# Side-chain edits in a minibinder for an 8-oxo-dGTP diphosphatase

Target, an 8-oxo-dGTP diphosphatase from Planctomycetota (possibly a single domain): MEVHSEKRLMEQNPRALSSNSTESAGVPRSFVRVAVAVVYRWVGGRPSLFVARRPDHAIRGGLWEFPGGKIEQGEAPSAAALRELEEEVGLSGDAVLRAPEPLVTVTHTDPDLSRERSISLEAFLVEVRADAVPSAPASVEVRWISVDDIGKLEWPRANHAINAAIRARFGAA

Starting binder, 78 residues: FTPAEVLRAMNPMERRMFEYLIRKAMRRLGRAIKRQAKKDPDDEEALAAFRDELEDIYLDFKEQVNYLFSKVRERMAQ

Folding the sequences together gives this model.
Amino acid sequence: MEVHSEKRLMEQNPRALSSNSTESAGVPRSFVRVAVAVVYRWVGGRPSLFVARRPDHAIRGGLWEFPGGKIEQGEAPSAAALRELEEEVGLSGDAVLRAPEPLVTVTHTDPDLSRERSISLEAFLVEVRADAVPSAPASVEVRWISVDDIGKLEWPRANHAINAAIRARFGAA
Amino acid sequence: FTPAEVLRAMNPMERRMFEYLIRKAMRRLGRAIKRQAKKDPDDEEALAAFRDELEDIYLDFKEQVNYLFSKVRERMAQ
């Protein structure tokens, strides 16, 4: 799939990059912040990852991703990851074995056009019970894959750093 | 094709995608409203941020719906 959807997503959020500067001396709030829930369980001593394929009728349709979404005002990034997990796949606190573990934060900054916006992906590992039963909208294909099979799926370009961090964390190729 | 014609022509999968987009926007809106209801009514910075968040929710929804409708129109033209 082309990268149209990623550029479109960045344009979709121009307001998050507005000049409404309320921070005293910190980093400007010009980035769109997205929390990513890298959900896993143990199968035969290997991590099995929960992944979802974007529906063909959605922007960037056909690409695989982890559950996630925009971090809302006043929301801790790990809380956003859990909220999106519950909303998208129905996995709640009783399925989640421990607090989300920070994995990696990836910033995609495009310096060539002022029209594009930066996206910050804040990824967390979320361990769930082996018997957890995710639910997903009928229009969303979901799959459990071995960490060793990450390379067999097609991912958005921004996911490459997250996938590398997963492989490093679990000692996979 | 008009929006009404597109809506009538949606297949079950397209219709469930549309319903999903609506639910997603409504959940985001509900949370934004709940947060703002707890703020000082005279806090102008909070009000401006609230208005920005509402616009972001609307623009995301609009773009996703427009994309879905364009895919439905493509199918209708086949």
């Amino acid at each position: 799939m082309e990268v149209h959807s990623e550029k479109r997503l960045m344009e979709q959020n121009p307001r998050a990059l507005s000049s409404n500067s309320t921070e005293s001396a910190g980093v400007p709030r010009s980035f769109v912040r997205v929390a990513v829930a890298v959900v896993y369980r143990w199968v035969g001593g290997r991590p099995s990852l929960f992944v979802a394929r974007r529906p063909d009728h959605a922007i960037r349709g056909g690409l695989w991703e982890f559950p996630g979404g925009k971090i809302e005002q006043g929301e801790a990034p790990s809380a956003a990851a859990l909220r999106e997990l519950e909303e998208e796949v129905g996995l709640s606190g009783d399925a989640v074995l421990r607090a989300p573990e920070p994995l990696v934060t990836v910033t995609h900054t495009d310096p060539d056009l002022s029209r594009e916006r930066s996206i910050s992906l804040e990824a967390f590992l979320v361990e769930v019970r082996a018997d957890a039963v995710p639910s997903a909208p009928a229009s969303v294909e979901v799959r459990w894959i071995s960490v060793d099979d990450i390379g067999k799926l097609e991912w958005p370009r921004a996911n490459h750093a997250i996938n590398a961090a997963i492989r490093a964390r679990f000692g996979a190729a | 094709f008009t929006p009404a014609e597109v809506l009538r022509a949606m297949n079950p999968m397209e219709r469930r995608m549309f319903e999903y987009l609506i639910r997603k926007a409504m959940r985001r809106l509900g949370r934004a409203i709940k947060r703002q209801a707890k703020k000082d009514p005279d806090d102008e910075e909070a009000l401006a941020a609230f208005r920005d968040e509402l616009e972001d929710i609307y623009l995301d929804f609009k773009e996703q719906v427009n994309y879905l409708f364009s895919k439905v129109r493509e199918r209708m033209a086949q």

The target site includes a loop running from Pro55 to Ile59, a charged patch formed by Lys70, Glu72, Arg83, Glu87 and Glu88, and the loop residues Gln73 and Pro137 to Ser139. The binder meets it with helices 2 and 3.

All structures are computed, and every binding outcome is a prediction drawn from a modeled interface rather than a measurement. Each variant carries one edit and is compared with the parent, the best design up to that point.

## Helix 3 and the Ile59 side of the site

With Gln64 to Arg, in binder helix 3, predicted binding goes down. The glutamine has no stable contact with the target, whereas the arginine forms a salt bridge with target Glu2 and lies near the like charge of Lys7. The binder shifts, and its Tyr20 gains a hydrogen bond to the backbone of target Met1. However, binder Met17, Glu53 and Asp60 lose packing or charge pairing with target Ala58, Gln73 and Lys70, respectively. The new interactions apparently do not repay these losses.

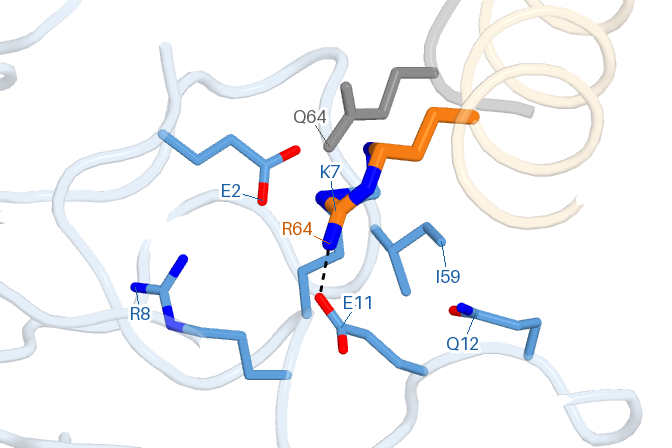
Gln64 to Arg near target Glu2 and Lys7, with the old side chain in gray, the new one in orange and target residues in blue. In every panel, a dashed line is a polar contact in that particular model; the description keeps to bonds found in a majority of the models.

Glu63 to Asp, in the same helix, has a neutral influence on predicted binding. The glutamate rests against target Ile59, which the shorter aspartate only grazes in a shifted pose. The charge is retained, and the lost packing seems to contribute little.

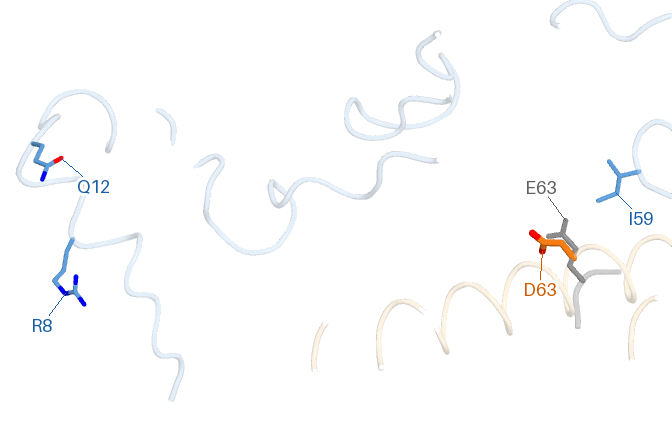
Glu63 to Asp, shown with target Arg8, Gln12 and Ile59.

Introducing Tyr67 to Trp into helix 3 lowers the predicted affinity. The tyrosine lies across target His57, Ala58 and Ile59, but the tryptophan keeps only His57. As the binder moves, its Glu14 loses both packing and a hydrogen bond with target His57, and its Met17 leaves target Ala58. The fused rings are probably too bulky to sit against this loop as the tyrosine does.

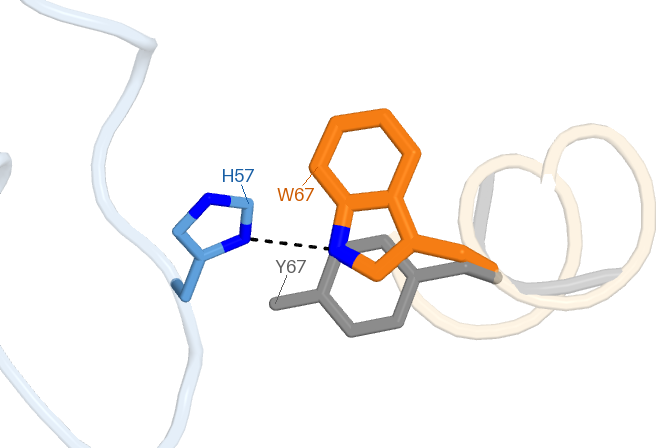
Tyr67 to Trp beside target His57, with the old binder superimposed on the new pose.

## Around the His57 and Ala138 loops

Against the parent, Met13 to Ser in binder helix 2 is predicted to bind better. The methionine only brushes target His57 and Ser139, while the serine hydrogen-bonds to His57 through its own backbone. In the shifted pose, binder Met17 gains packing with target His57, and binder Arg35 with target Gln73. Binder Glu14 loses its hydrogen bond to His57, but binder Glu53 moves clear of the like-charged target Glu72. A smaller side chain may let the helix settle more favorably against the loop. This variant becomes the parent.

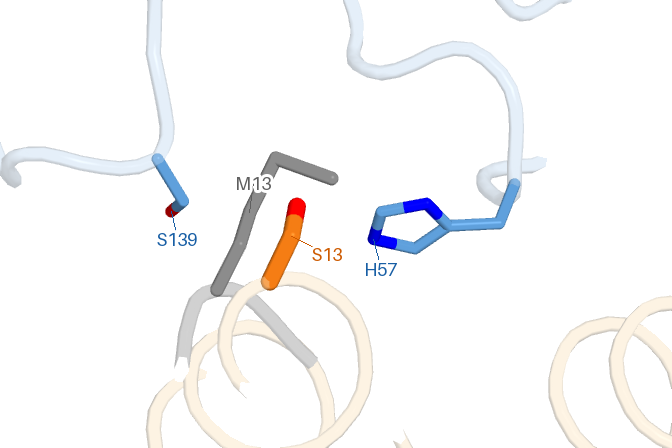
Met13 to Ser, shown with target His57 and Ser139.

With Tyr20 to His in helix 2, the modeled complex stays about as strong as before. The tyrosine packs against target Glu88 and hydrogen-bonds to it, whereas the shorter histidine scarcely reaches it. The pose changes, and binder Met17 trades target Ala58 for Pro55. The Glu88 hydrogen bond appears dispensable, but the parent keeps its tyrosine.

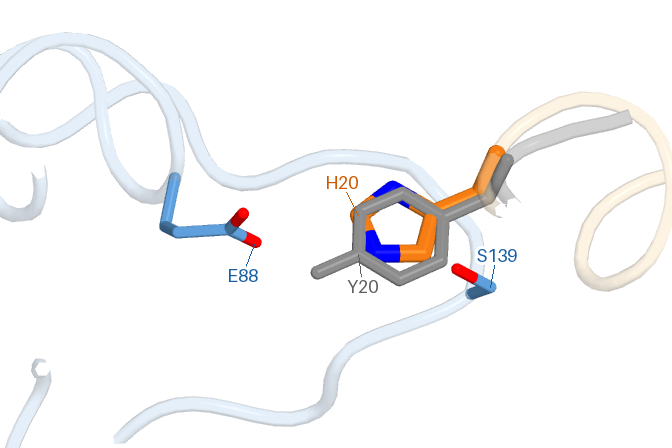
Tyr20 to His, shown with target Glu88 and Ser139.

Predicted binding stays put with Lys71 to Gln in helix 3. Both side chains lie against target His57, which suggests that this contact needs no positive charge. A shift brings binder Arg16 onto target Ala138 and binder Tyr20 onto target Pro137, without a net benefit.

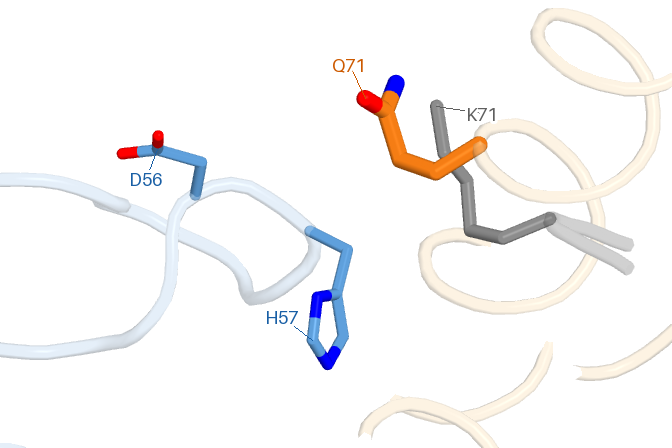
Lys71 to Gln beside target Asp56 and His57.

Arg16 to Lys, in helix 2, neither favors nor disfavors binding in the model. The parent's arginine makes only glancing contact with target Ala138 and Ser139, while the lysine settles against Ala138. The binder shifts so that its Met17 meets target Pro55 and its Asp56 loses a salt bridge to target Lys70. These gains and losses may cancel.

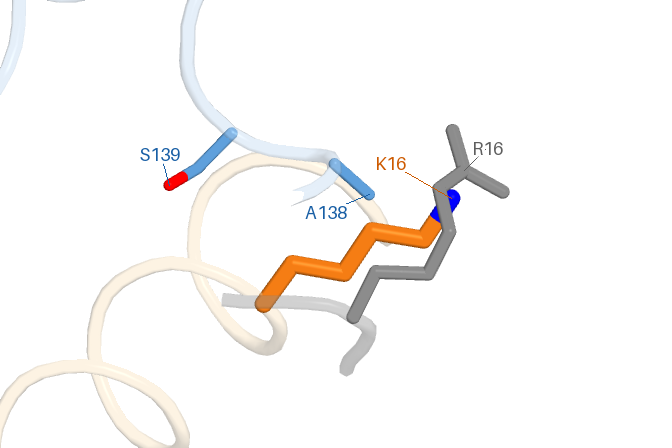
Arg16 to Lys, shown with target Ala138 and Ser139.

Introducing Glu14 to Met into helix 2 leaves the expected affinity about the same. The methionine packs against target His57, as the glutamate does, so the carboxylate seems unnecessary in this parent. In the altered pose, binder Glu55 gains a salt bridge with target Arg29, and binder Met17 loses contact with target Ala58.

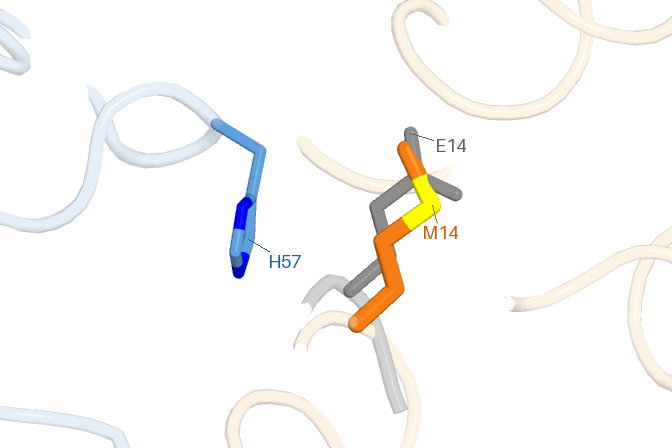
Glu14 to Met beside target His57.

## Helix 2 at Glu72 and Glu87

Relative to the parent, Arg31 to Glu in helix 2 is predicted to bind far worse. The arginine forms salt bridges with target Glu72 and Glu87 and packs against Glu72 and Arg83, despite sharing the latter's charge. The variant cannot be placed reliably on the target, so its contacts are unknown. A likely cause is the loss of the long, positive side chain that links the two glutamates, perhaps compounded by repulsion from the new acid.

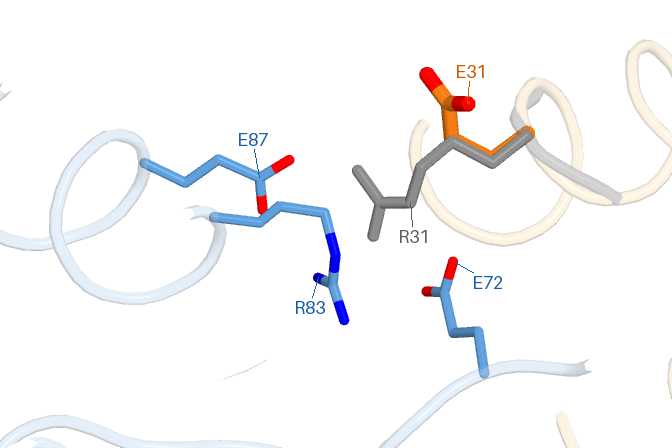
Arg31 to Glu with target Glu72, Arg83 and Glu87, the variant superimposed on the parent's pose.

Owing to Arg35 to His, one turn along helix 2, the modeled complex weakens. The histidine keeps the arginine's packing against target Gln73, but the salt bridge to Glu72 disappears and the pose shifts. Histidine is shorter and mostly uncharged at neutral pH, which probably makes it a poor partner for this glutamate.

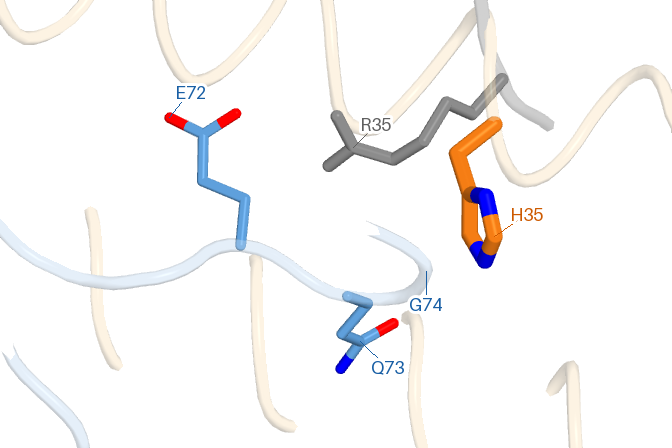
Arg35 to His, shown with target Glu72, Gln73 and Gly74.

## The Pro55 to Ile59 loop and the flanks of the site

With Met17 to Tyr in helix 2, predicted binding goes up. In the parent, the methionine contacts target His57 and Ala58. The tyrosine keeps both and adds Pro55 as the pose adjusts. A broad, rigid ring plausibly covers this loop better than a flexible methionine, and aromatic rings often pack well against proline and histidine. This variant, carrying Ser13 and Tyr17, becomes the parent.

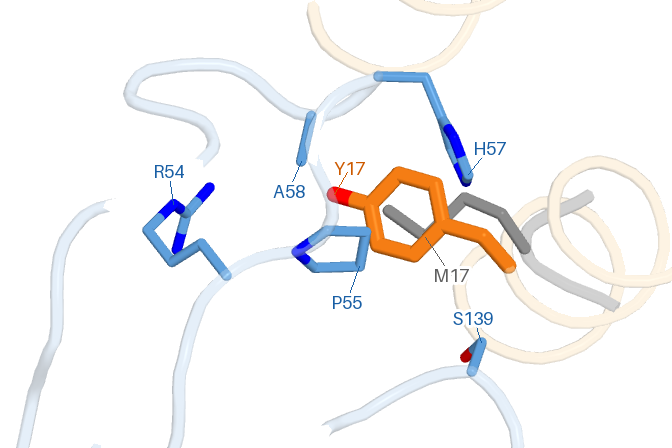
Met17 to Tyr, shown with target Arg54, Pro55, His57, Ala58 and Ser139.

Lys62 to Met, in helix 3, has a neutral effect on computed binding. The lysine just grazes target Val3, and the methionine makes no persistent contact. The position seems too peripheral for a hydrophobic side chain to find a partner.

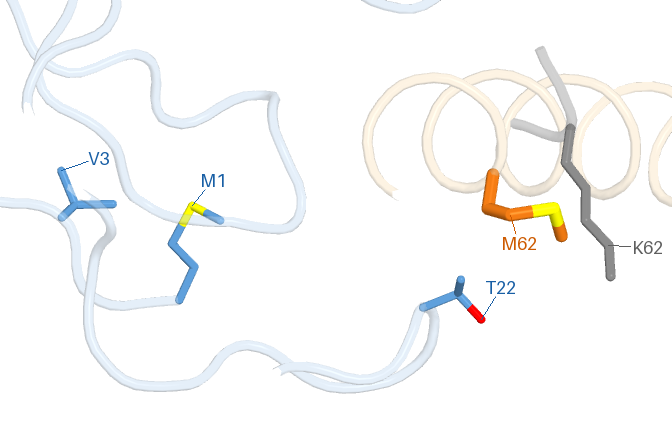
Lys62 to Met near target Met1, Val3 and Thr22.

Introducing Arg28 to Glu into helix 2 keeps the predicted affinity near that of the parent. The arginine lies close to the like charge of target Lys70, so a reversal might look helpful. The glutamate, however, has only marginal contact with Lys70 and Glu72 and forms no salt bridge. Any relief of repulsion may be small, or offset by the nearby acid.

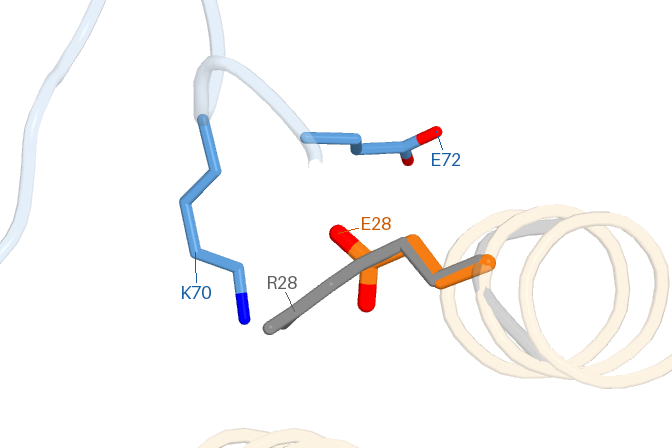
Arg28 to Glu near target Lys70 and Glu72, with the old binder superimposed on the new pose.

Compared with the parent, Tyr67 to Phe in helix 3 is predicted to be equivalent. The phenylalanine preserves the packing against target His57, Ala58 and Ile59. Taken with the tryptophan variant, this suggests that the size and shape of the ring matter and the hydroxyl does not.

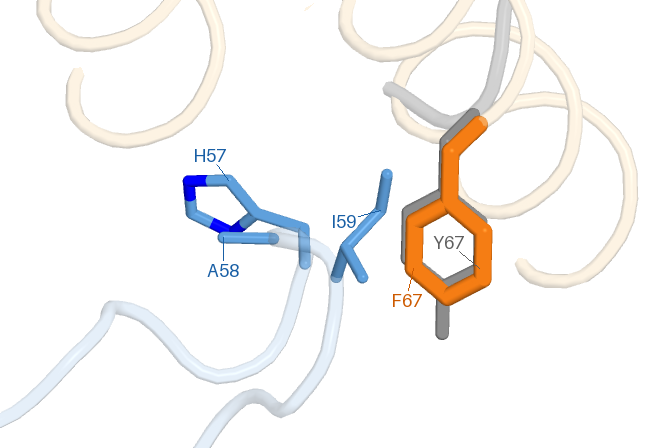
Tyr67 to Phe beside target His57, Ala58 and Ile59.

## The Arg83 and Arg115 regions

Owing to Arg31 to Gln in helix 2, the modeled complex weakens greatly. The glutamine forms neither of the arginine's salt bridges and retains only a faint contact with target Glu72. Binder Asp56 gains a salt bridge with target Arg117, and binder Leu59 meets target Arg115, but these do not compensate. Since glutamine is neutral, repulsion alone is unlikely to explain the earlier glutamate result.

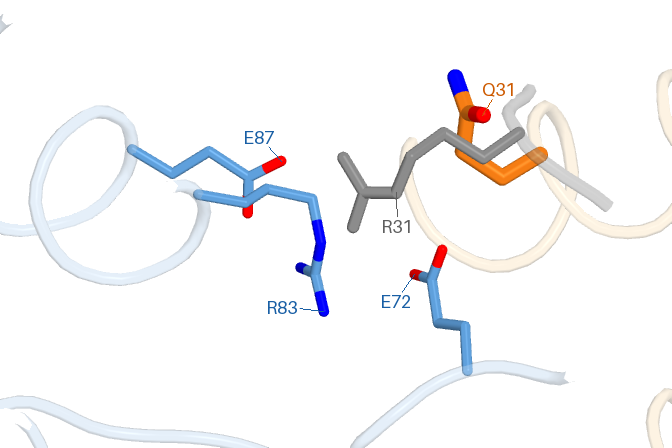
Arg31 to Gln, shown with target Glu72, Arg83 and Glu87.

Predicted binding drops sharply with Arg31 to Phe at the same position. The ring packs against target Glu87 but cannot replace the salt bridges. The binder shifts: its Ser13 gains a hydrogen bond to target His57, and its Arg28 moves away from target Lys70, while its Tyr20 and Ala49 lose hydrogen bonds to target Glu88 and Gln73, respectively. Acidic, neutral polar and aromatic replacements all point to a need for arginine's charge and reach.

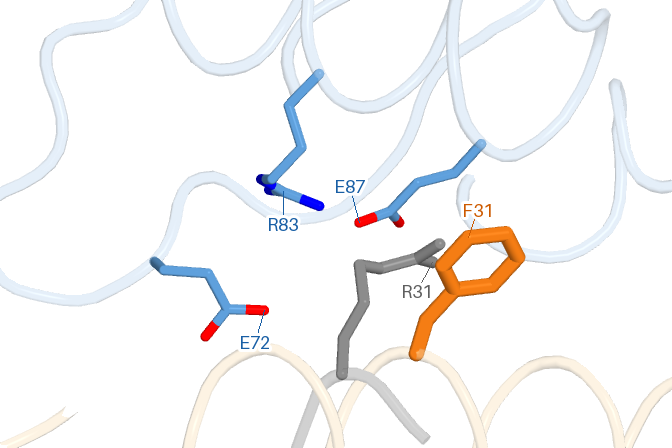
Arg31 to Phe, shown with target Glu72, Arg83 and Glu87.

Leu59 to Glu, in helix 3, has little influence on predicted binding. The leucine has no lasting contact with the target in the parent. The glutamate lies against target Arg115 without forming a salt bridge, which may be why the opposite charges bring no gain.

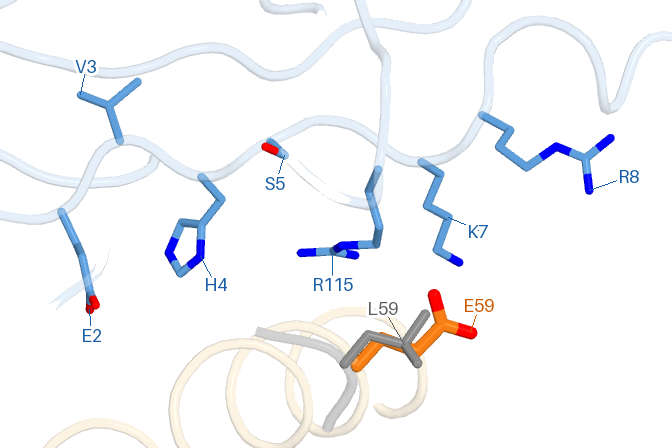
Leu59 to Glu, shown with target Arg115 and nearby residues including Val3, Lys7 and Arg8.

## The resulting interface

The best design combines Met13 to Ser with Met17 to Tyr. It is predicted to bind far better than the starting binder, and its interface is modeled with confidence.

Final binder: FTPAEVLRAMNPSERRYFEYLIRKAMRRLGRAIKRQAKKDPDDEEALAAFRDELEDIYLDFKEQVNYLFSKVRERMAQ

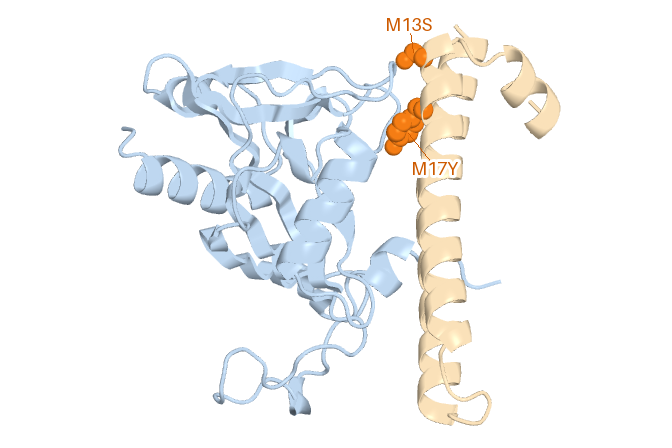
The final complex, with the target in pale blue, the binder in pale orange and the side chains that differ from the start as orange spheres.

At the acidic patch, the predictions favor arginine at binder position 31, bridging target Glu72 and Glu87, and at position 35, also pairing with Glu72. Position 31 is the most sensitive of those tested. In the final model, binder Arg27 adds a salt bridge to target Glu87 and binder Asp60 pairs with target Lys70, though neither was varied.

At the target's Pro55 to Ile59 loop, the predictions favor tyrosine at binder position 17 and tyrosine or phenylalanine at 67. They also prefer serine to methionine at 13, perhaps for its small size, since its backbone hydrogen bond is not a steady feature of the final model. Binder positions 14, 16, 20, 28, 59, 62, 63 and 71 each tolerate the one substitution tried, without benefit.

The changes to avoid, according to the predictions, are removing the positive charge at binder position 31 or 35, enlarging the ring at 67 to tryptophan, and placing arginine at 64, where a new salt bridge comes with the loss of established contacts.